The starting design was a nanobody that lay against a largely helical surface of its target, a DUF3846 domain-containing protein from Macrococcus, mainly through CDR2.

Target sequence: MMNKVIKIVNGNFDVMEMPKNREEKSKFIHDSINDTLGFNYFPNNIDLIVSDNWIANANNDPDAMFTVVLDTKTDTEYIFYGNGLIAGLDFEEGDTVPLTDKQLKYIEDNFIIKLINRFQLLIKMNI

Starting nanobody sequence: QVQLQESGGGLVQPGGSLRLSCAASGTTSGMKHMGWYRQAPGKERELVASIIFGGLILYAESVEGRFTISRDNVKNTLYLQMNSLKPEDTAMYYCRDMLTDSWGQGTQVTVSS

Folding the sequences together gives this model.
């Protein structure tokens, strides 16, 4: 599989192929999130893309579960509701790019991705 | 420093309603992570309702459907609308800014026949 990204759905993740064509890539990213995009940056040019409206969407779901993505090496952490996409970032061009094999290995070794309920989220925020 | 002032507590009959207010002043962080807590005599302080991340609303199970948290960003005020009050809701109610770990002085709510 070439041009790898990680799609997150309900705390589960899958390695997927991102199209190289610019229009197909844009459609793939928007279809993966199915909403206006929000960007959350990790170190090492790793980018987490989520819904920019995830808070409002979660407020409309009484059974909302939240995804935590934590880089244990840098303690960088993001929390969101709904789908997520982990990809590479070309910082100089401001472009979403595939994960390199080095970045994918780094994620496998150091990232924690888990799903928590609203009670667990409240406990976590109190820290 | 954030300073928090609760008001709106009082004595009410079961099934009644109260609206608590928490006025925030000083250097605020935009009230992005705010909560209402309560403590009954001899009990631990517990979270009742919160707004986090600037808008995500969460309720304790015991108050869901009866209490409503809201925020007025113009007045920098957090509210707790308390409906269908029960004797077990009797407690001192506290407002907290979770980011700065700032607490108000509390306002007493007493639900009694």
């Amino acid at each position: 599989m070439m041009n790898k990204v990680i799609k997150i759905v309900n705390g589960n993740f899958d390695v997927m192929e991102m199209p190289k064509n610019r229009e197909e890539k844009s459609k793939f990213i928007h279809d993966s999130i199915n909403d206006t995009l929000g960007f959350n940056y990790f170190p090492n040019n790793i980018d987490l893309i989520v819904s920019d409206n995830w808070i409002a969407n979660a407020n409309n779901d009484p059974d909302a579960m939240f995804t935590v993505v934590l880089d244990t090496k840098t303690d960088t952490e993001y929390i969101f509701y709904g789908n997520g996409l982990i990809a590479g970032l070309d910082f100089e061009e401001g472009d979403t790019v595939p994960l390199t094999d080095k970045q994918l290995k780094y994620i496998e070794d150091n990232f924690i991705i888990k799903l928590i309920n609203r009670f667990q989220l409240l406990i976590k925020m109190n820290i | 420093q954030v300073q928090l002032q609760e008001s709106g507590g009082g004595l009410v009959q079961p099934g009644g309603s109260l609206r608590l207010s928490c006025a925030a002043s000083g250097t605020t962080s935009g009230m992005k992570h705010m909560g209402w807590y309560r403590q009954a005599p001899g009990k631990e302080r517990e979270l009742v309702a919160s707004i986090i991340f600037g808008g995500l609303i969460l309720y304790a199970e015991s108050v869901e459907g009866r209490f409503t948290i809201s925020r007025d960003n113009v007045k920098n005020t957090l509210y707790l609308q308390m409906n269908s009050l029960k004797p077990e809701d009797t407690a001192m109610y506290y407002c907290r800014d979770m980011l700065t770990d700032s607490w108000g002085q509390g306002t007493q709510v007493t639900v009694s026949s």

Numbering runs sequentially along each chain, not by an antibody scheme. Every structure and binding outcome here was computed, and none was measured.

In CDR2, I52 rested on target L121, F53 on target W54, I79 and M125, L56 on target A58 and F66, and L58 on target R118 and L122. The backbones of binder G55 and I57 hydrogen-bonded to target N59. Framework L47 also met target L122, and CDR3's R96 hydrogen-bonded to target N126. This design was the initial baseline.

The first candidate carried G55A and L58E, which diminished predicted binding. It could not be placed reliably on the target. Glutamate put a charge where leucine had covered target L122, which may have been costly despite nearby R118, but the alanine could also have contributed.

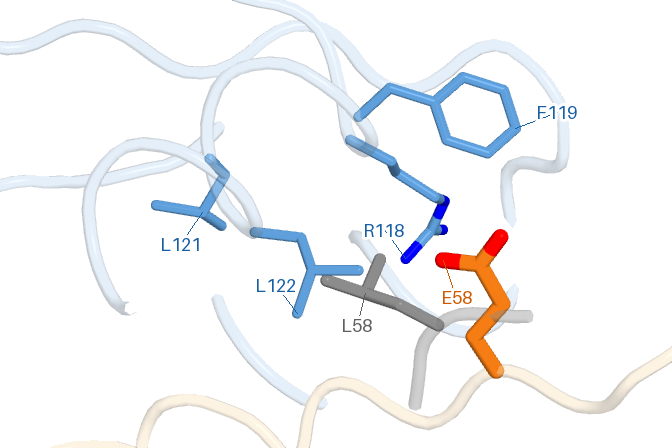
L58E beside target R118, F119, L121 and L122, with the old side chain gray, the new one orange and target residues blue. Dashes in these pictures mark polar contacts in a single prediction; the text goes by what most predictions agree on, which may be fewer bonds.

Predicted binding after L58G and Y59F was weaker, and the pose was uncertain. Binder Y59 had made no consistent contact, so losing the leucine against target R118 and L122 seemed the likelier cause.

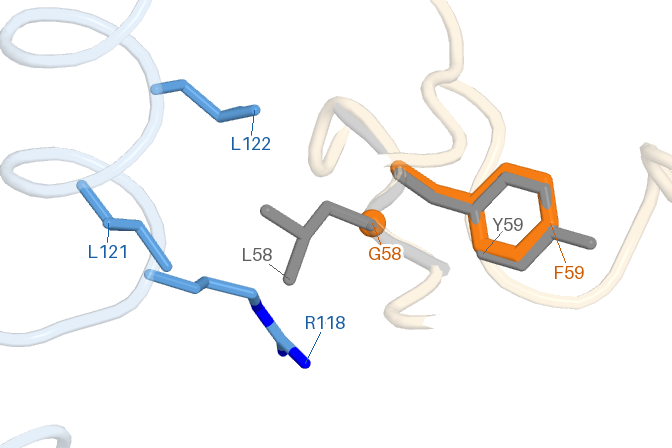
L58G and Y59F overlaid on the baseline pose, near target R118, L121 and L122.

With H33F and L58Q, modelled engagement fell below the baseline. No dependable pose emerged. H33, in CDR1, had only grazed target M125, while glutamine made a hydrophobic contact polar; their effects could not be separated.

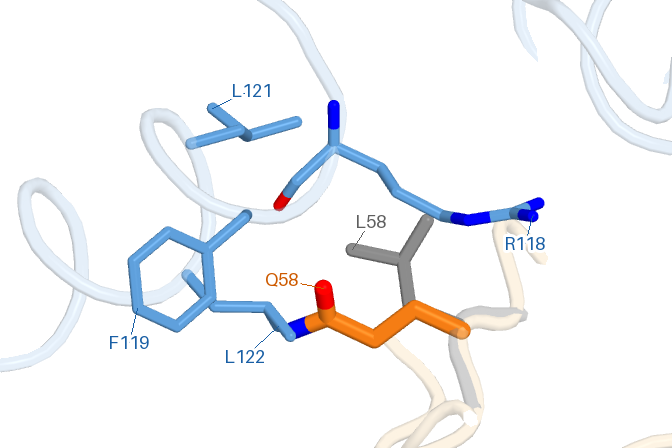
L58Q overlaid on the baseline pose, near target R118, F119, L121 and L122.

Next came G55Q, which lowered predicted binding. The placement became unreliable. Glutamine retains the backbone groups needed to bond with target N59, so its long side chain may have been hard to accommodate there.

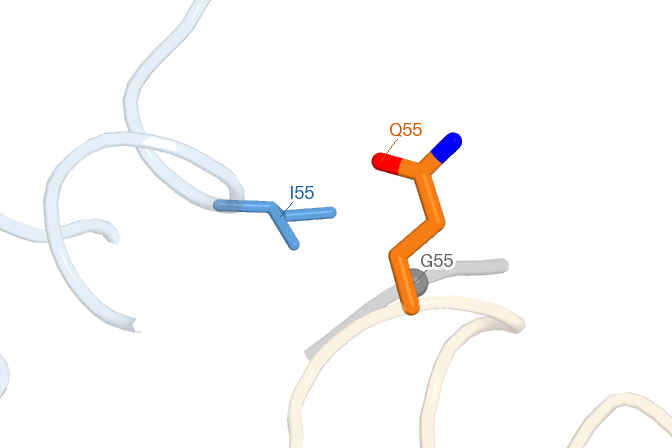
G55Q beside target I55.

After I52D and L56Q, binding was computed to be weaker, with no settled pose. Both substitutions put polar groups against nonpolar partners, target L121 for the first and A58 and F66 for the second, where shedding water would probably go unrewarded.

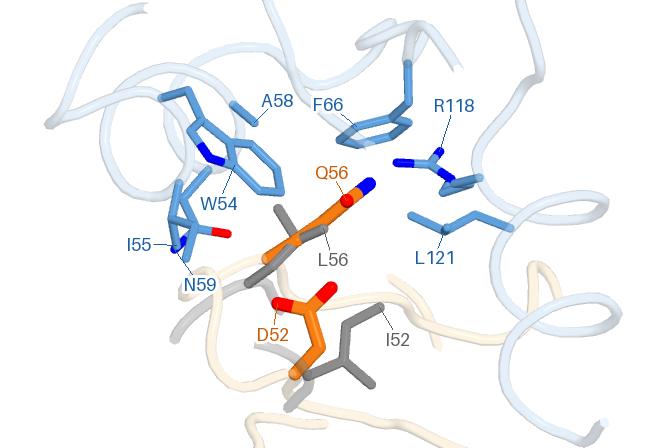
I52D and L56Q overlaid on the baseline pose, around target N59, F66 and L121.

S50W with L56Y reduced modelled engagement relative to the baseline. The binding mode was unresolved. S50, in CDR2, had just brushed target L122, and either aromatic ring might have crowded the interface.

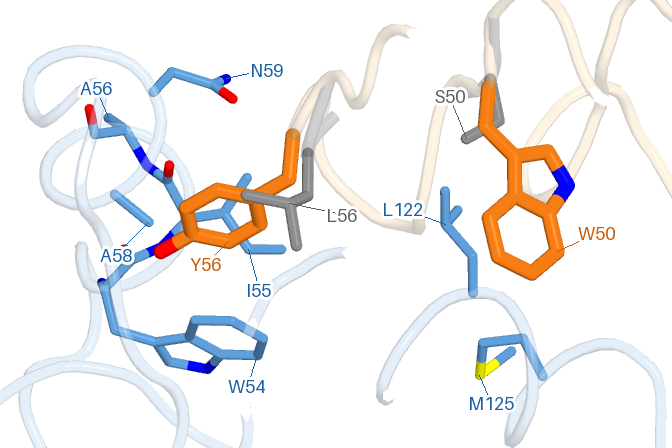
S50W and L56Y overlaid on the baseline pose, around target W54, A58, L122 and M125.

The next candidate combined H33N and S50A, which greatly enhanced predicted binding. N33 made no steady contact, and A50 lightly touched target I127 instead of L122. Binder L47 and M98 gained contacts with I127, while R96 lost its hydrogen bond to target N126. The smaller side chains may have let the target's C-terminus settle against the nanobody, though neither was tested alone. This became the baseline.

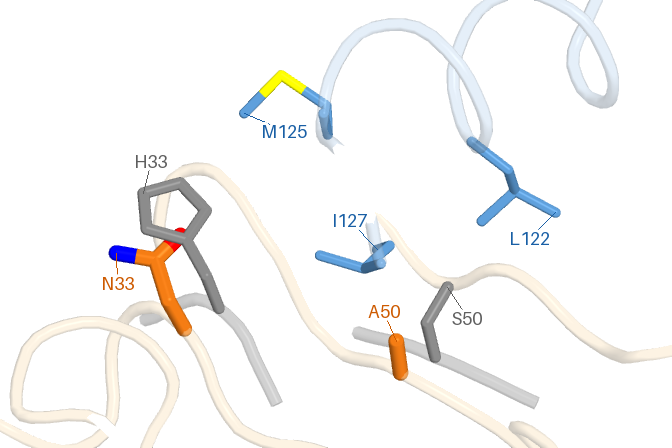
H33N and S50A near target L122, M125 and I127.

Predicted binding after G55Y and M98Y was much weaker, and the nanobody had no trustworthy placement. One ring replaced the glycine bonded to target N59, the other the flexible CDR3 methionine against target I127. Either could have been too bulky.

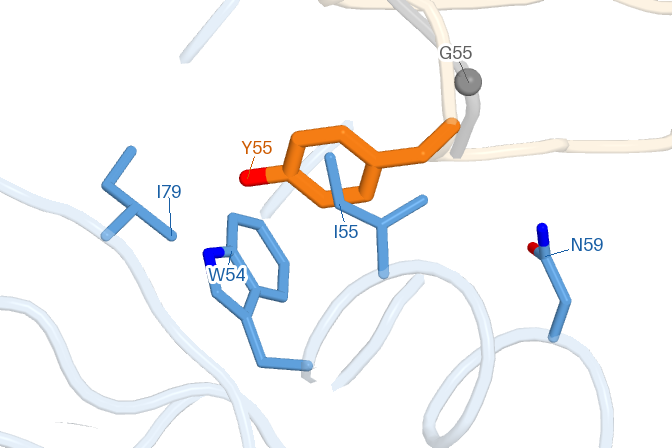
G55Y overlaid on the baseline pose, near target W54, I55, N59 and I79.

L58Y left modelled engagement below the baseline. Tyrosine kept leucine's contacts with target R118 and L122, and the backbone of binder I57 gained a hydrogen bond to R118, but binder L47 lost target I127. The larger ring may have shifted the nanobody enough to loosen that contact.

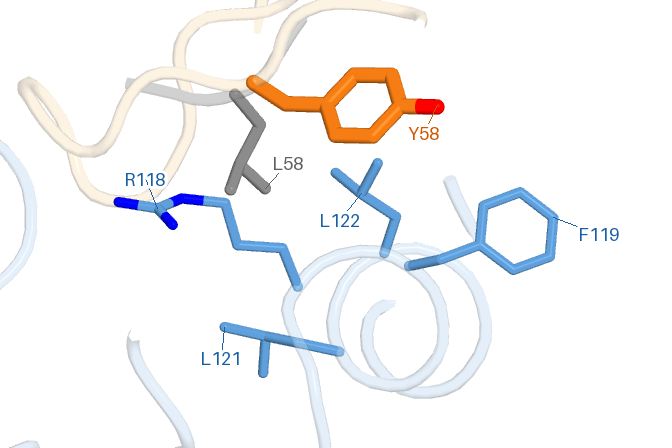
L58Y beside target R118, F119, L121 and L122.

L56I sharply diminished predicted binding. Leucine had lain against target F66, whereas the isoleucine candidate could not be positioned with confidence. The two are equally large and similarly hydrophobic, so shape probably mattered: isoleucine branches closer to the backbone.

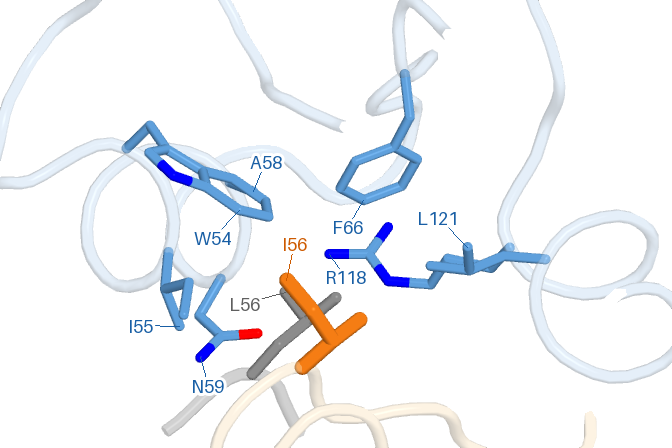
L56I among target W54, I55, A58, N59 and F66.

After F53W and Y59W, binding was computed to be far stronger. W53 kept phenylalanine's partners, target W54, I79 and M125. W59 reached target R118 and F119, where tyrosine had held no steady contact; an indole offers a broad face to both arginine and aromatic rings. Framework Y37 also gained contact with target I127 and a hydrogen bond to its backbone, and binder I52 met target M125. The pair shared the credit and entered the baseline.

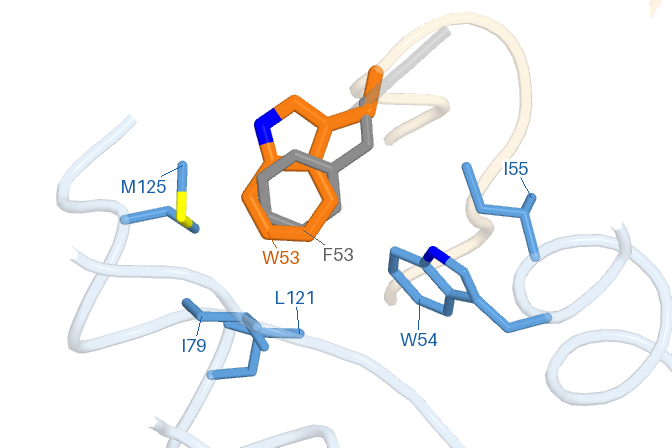
F53W among target W54, I55, I79, L121 and M125.

With I57V and L58A, modelled engagement dropped far below the baseline. V57 preserved the backbone hydrogen bonds to target N59 and R118, but A58 reached only target L122, giving up R118 and L121. Binder Y37, L47 and M98 all lost their packing against target I127. The shortened side chain at 58 was the more plausible cause.

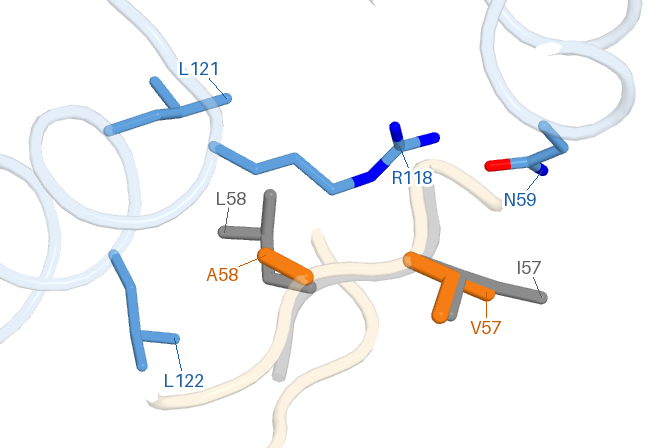
I57V and L58A near target N59, R118, L121 and L122.

W59I greatly diminished predicted binding. Tryptophan had covered target R118 and F119, while isoleucine only skimmed R118. This single substitution suggested that the position needed the ring's reach and area, beyond mere hydrophobicity.

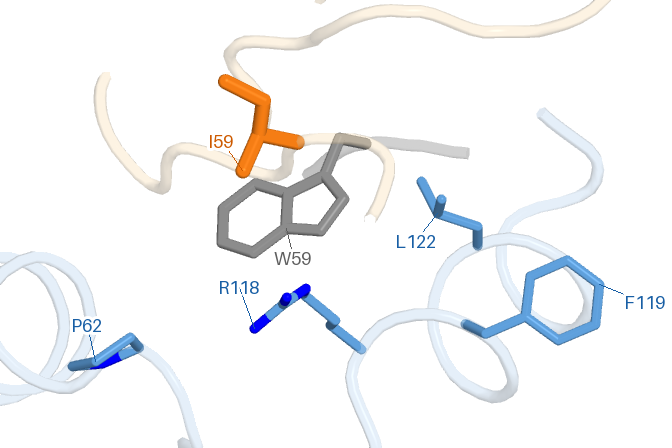
W59I beside target P62, R118, F119 and L122.

Predicted binding after G55S was stronger. Serine retained the backbone hydrogen bond to target N59. Binder Y37 and L47 moved from target I127 to N126, with Y37 hydrogen-bonding to it, and binder W59 gained target P62. A small side chain may have steadied the loop without crowding it, although the local contacts did not explain the gain. S55 joined the baseline.

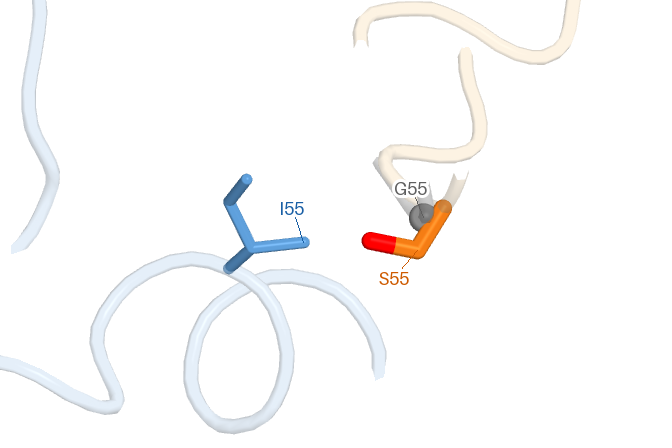
G55S beside target I55.

I52F with L56I put modelled engagement well below the baseline, without a credible pose. I52 had contacted target M125, and L56 target W54, I55 and F66. L56I had already been damaging alone, so little could be concluded about the phenylalanine.

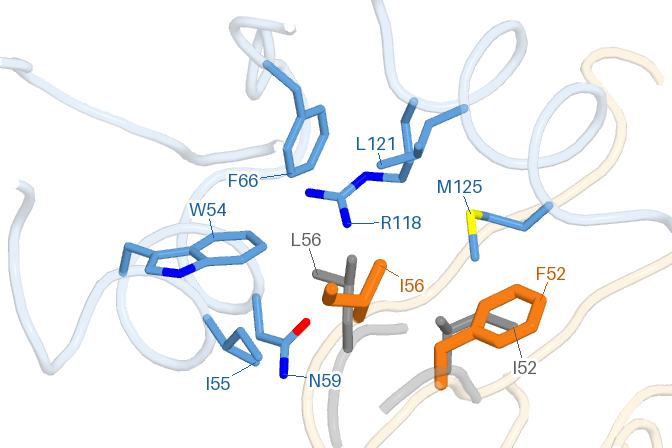
I52F and L56I overlaid on the baseline pose, around target W54, I55, F66 and M125.

I57W and L58W together diminished predicted binding substantially. The pose became doubtful. Adjacent indoles may have overcrowded the stretch where binder I57 bonded to target N59 and R118 and binder L58 fitted against target R118, L121 and L122.

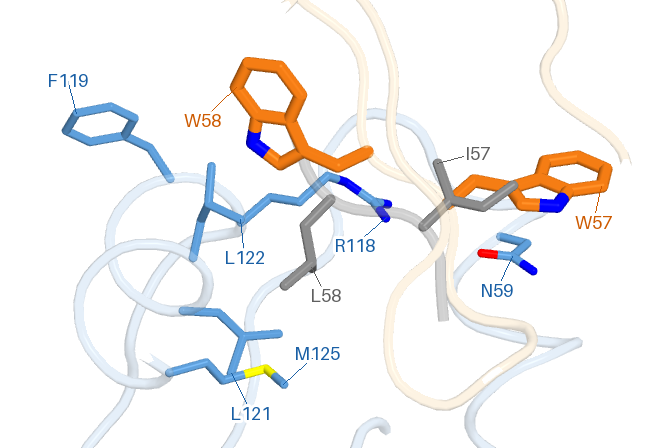
I57W and L58W near target N59, R118, L121 and L122.

The best design overall carried H33N, S50A, F53W, G55S and Y59W. It had a confidently modelled interface and was predicted to bind far better than the start.

Final nanobody sequence: QVQLQESGGGLVQPGGSLRLSCAASGTTSGMKNMGWYRQAPGKERELVAAIIWGSLILWAESVEGRFTISRDNVKNTLYLQMNSLKPEDTAMYYCRDMLTDSWGQGTQVTVSS

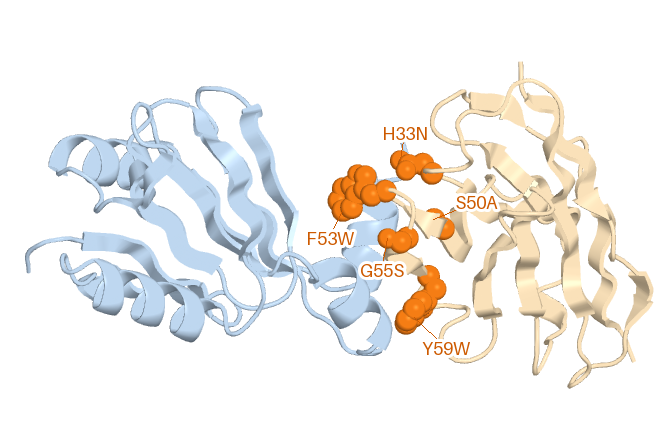
The final complex, with the target pale blue, the binder pale orange and side chains differing from the start as orange spheres.

Against this target, the predictions favored a CDR2 with closely fitted hydrophobic side chains: isoleucine at 52 against target M125, an aromatic at 53 against target W54, I79 and M125, leucine at 56 against target W54, I55 and F66, leucine at 58 against target R118, L121 and L122, and tryptophan at 59 across target P62, R118 and F119. The backbone at binder 55 and 57 supplied hydrogen bonds to target N59, and at 57 also to R118, with serine preferred at 55.

Outside that loop, binder Y37, L47 and R96 held the target's C-terminal N126 and I127, and the smaller N33 and A50 were favored as a pair. Framework E61 and E64 touched target F119, though E64 lay near the like charge of target D63, a possible liability that went untested.

The predictions argued against long or bulky side chains at binder 55, isoleucine at 56 or 59, and tyrosine at 58. Every other replacement of L56 or L58, whether polar, smaller or larger, also came in a candidate predicted to bind less well, though always alongside a second substitution.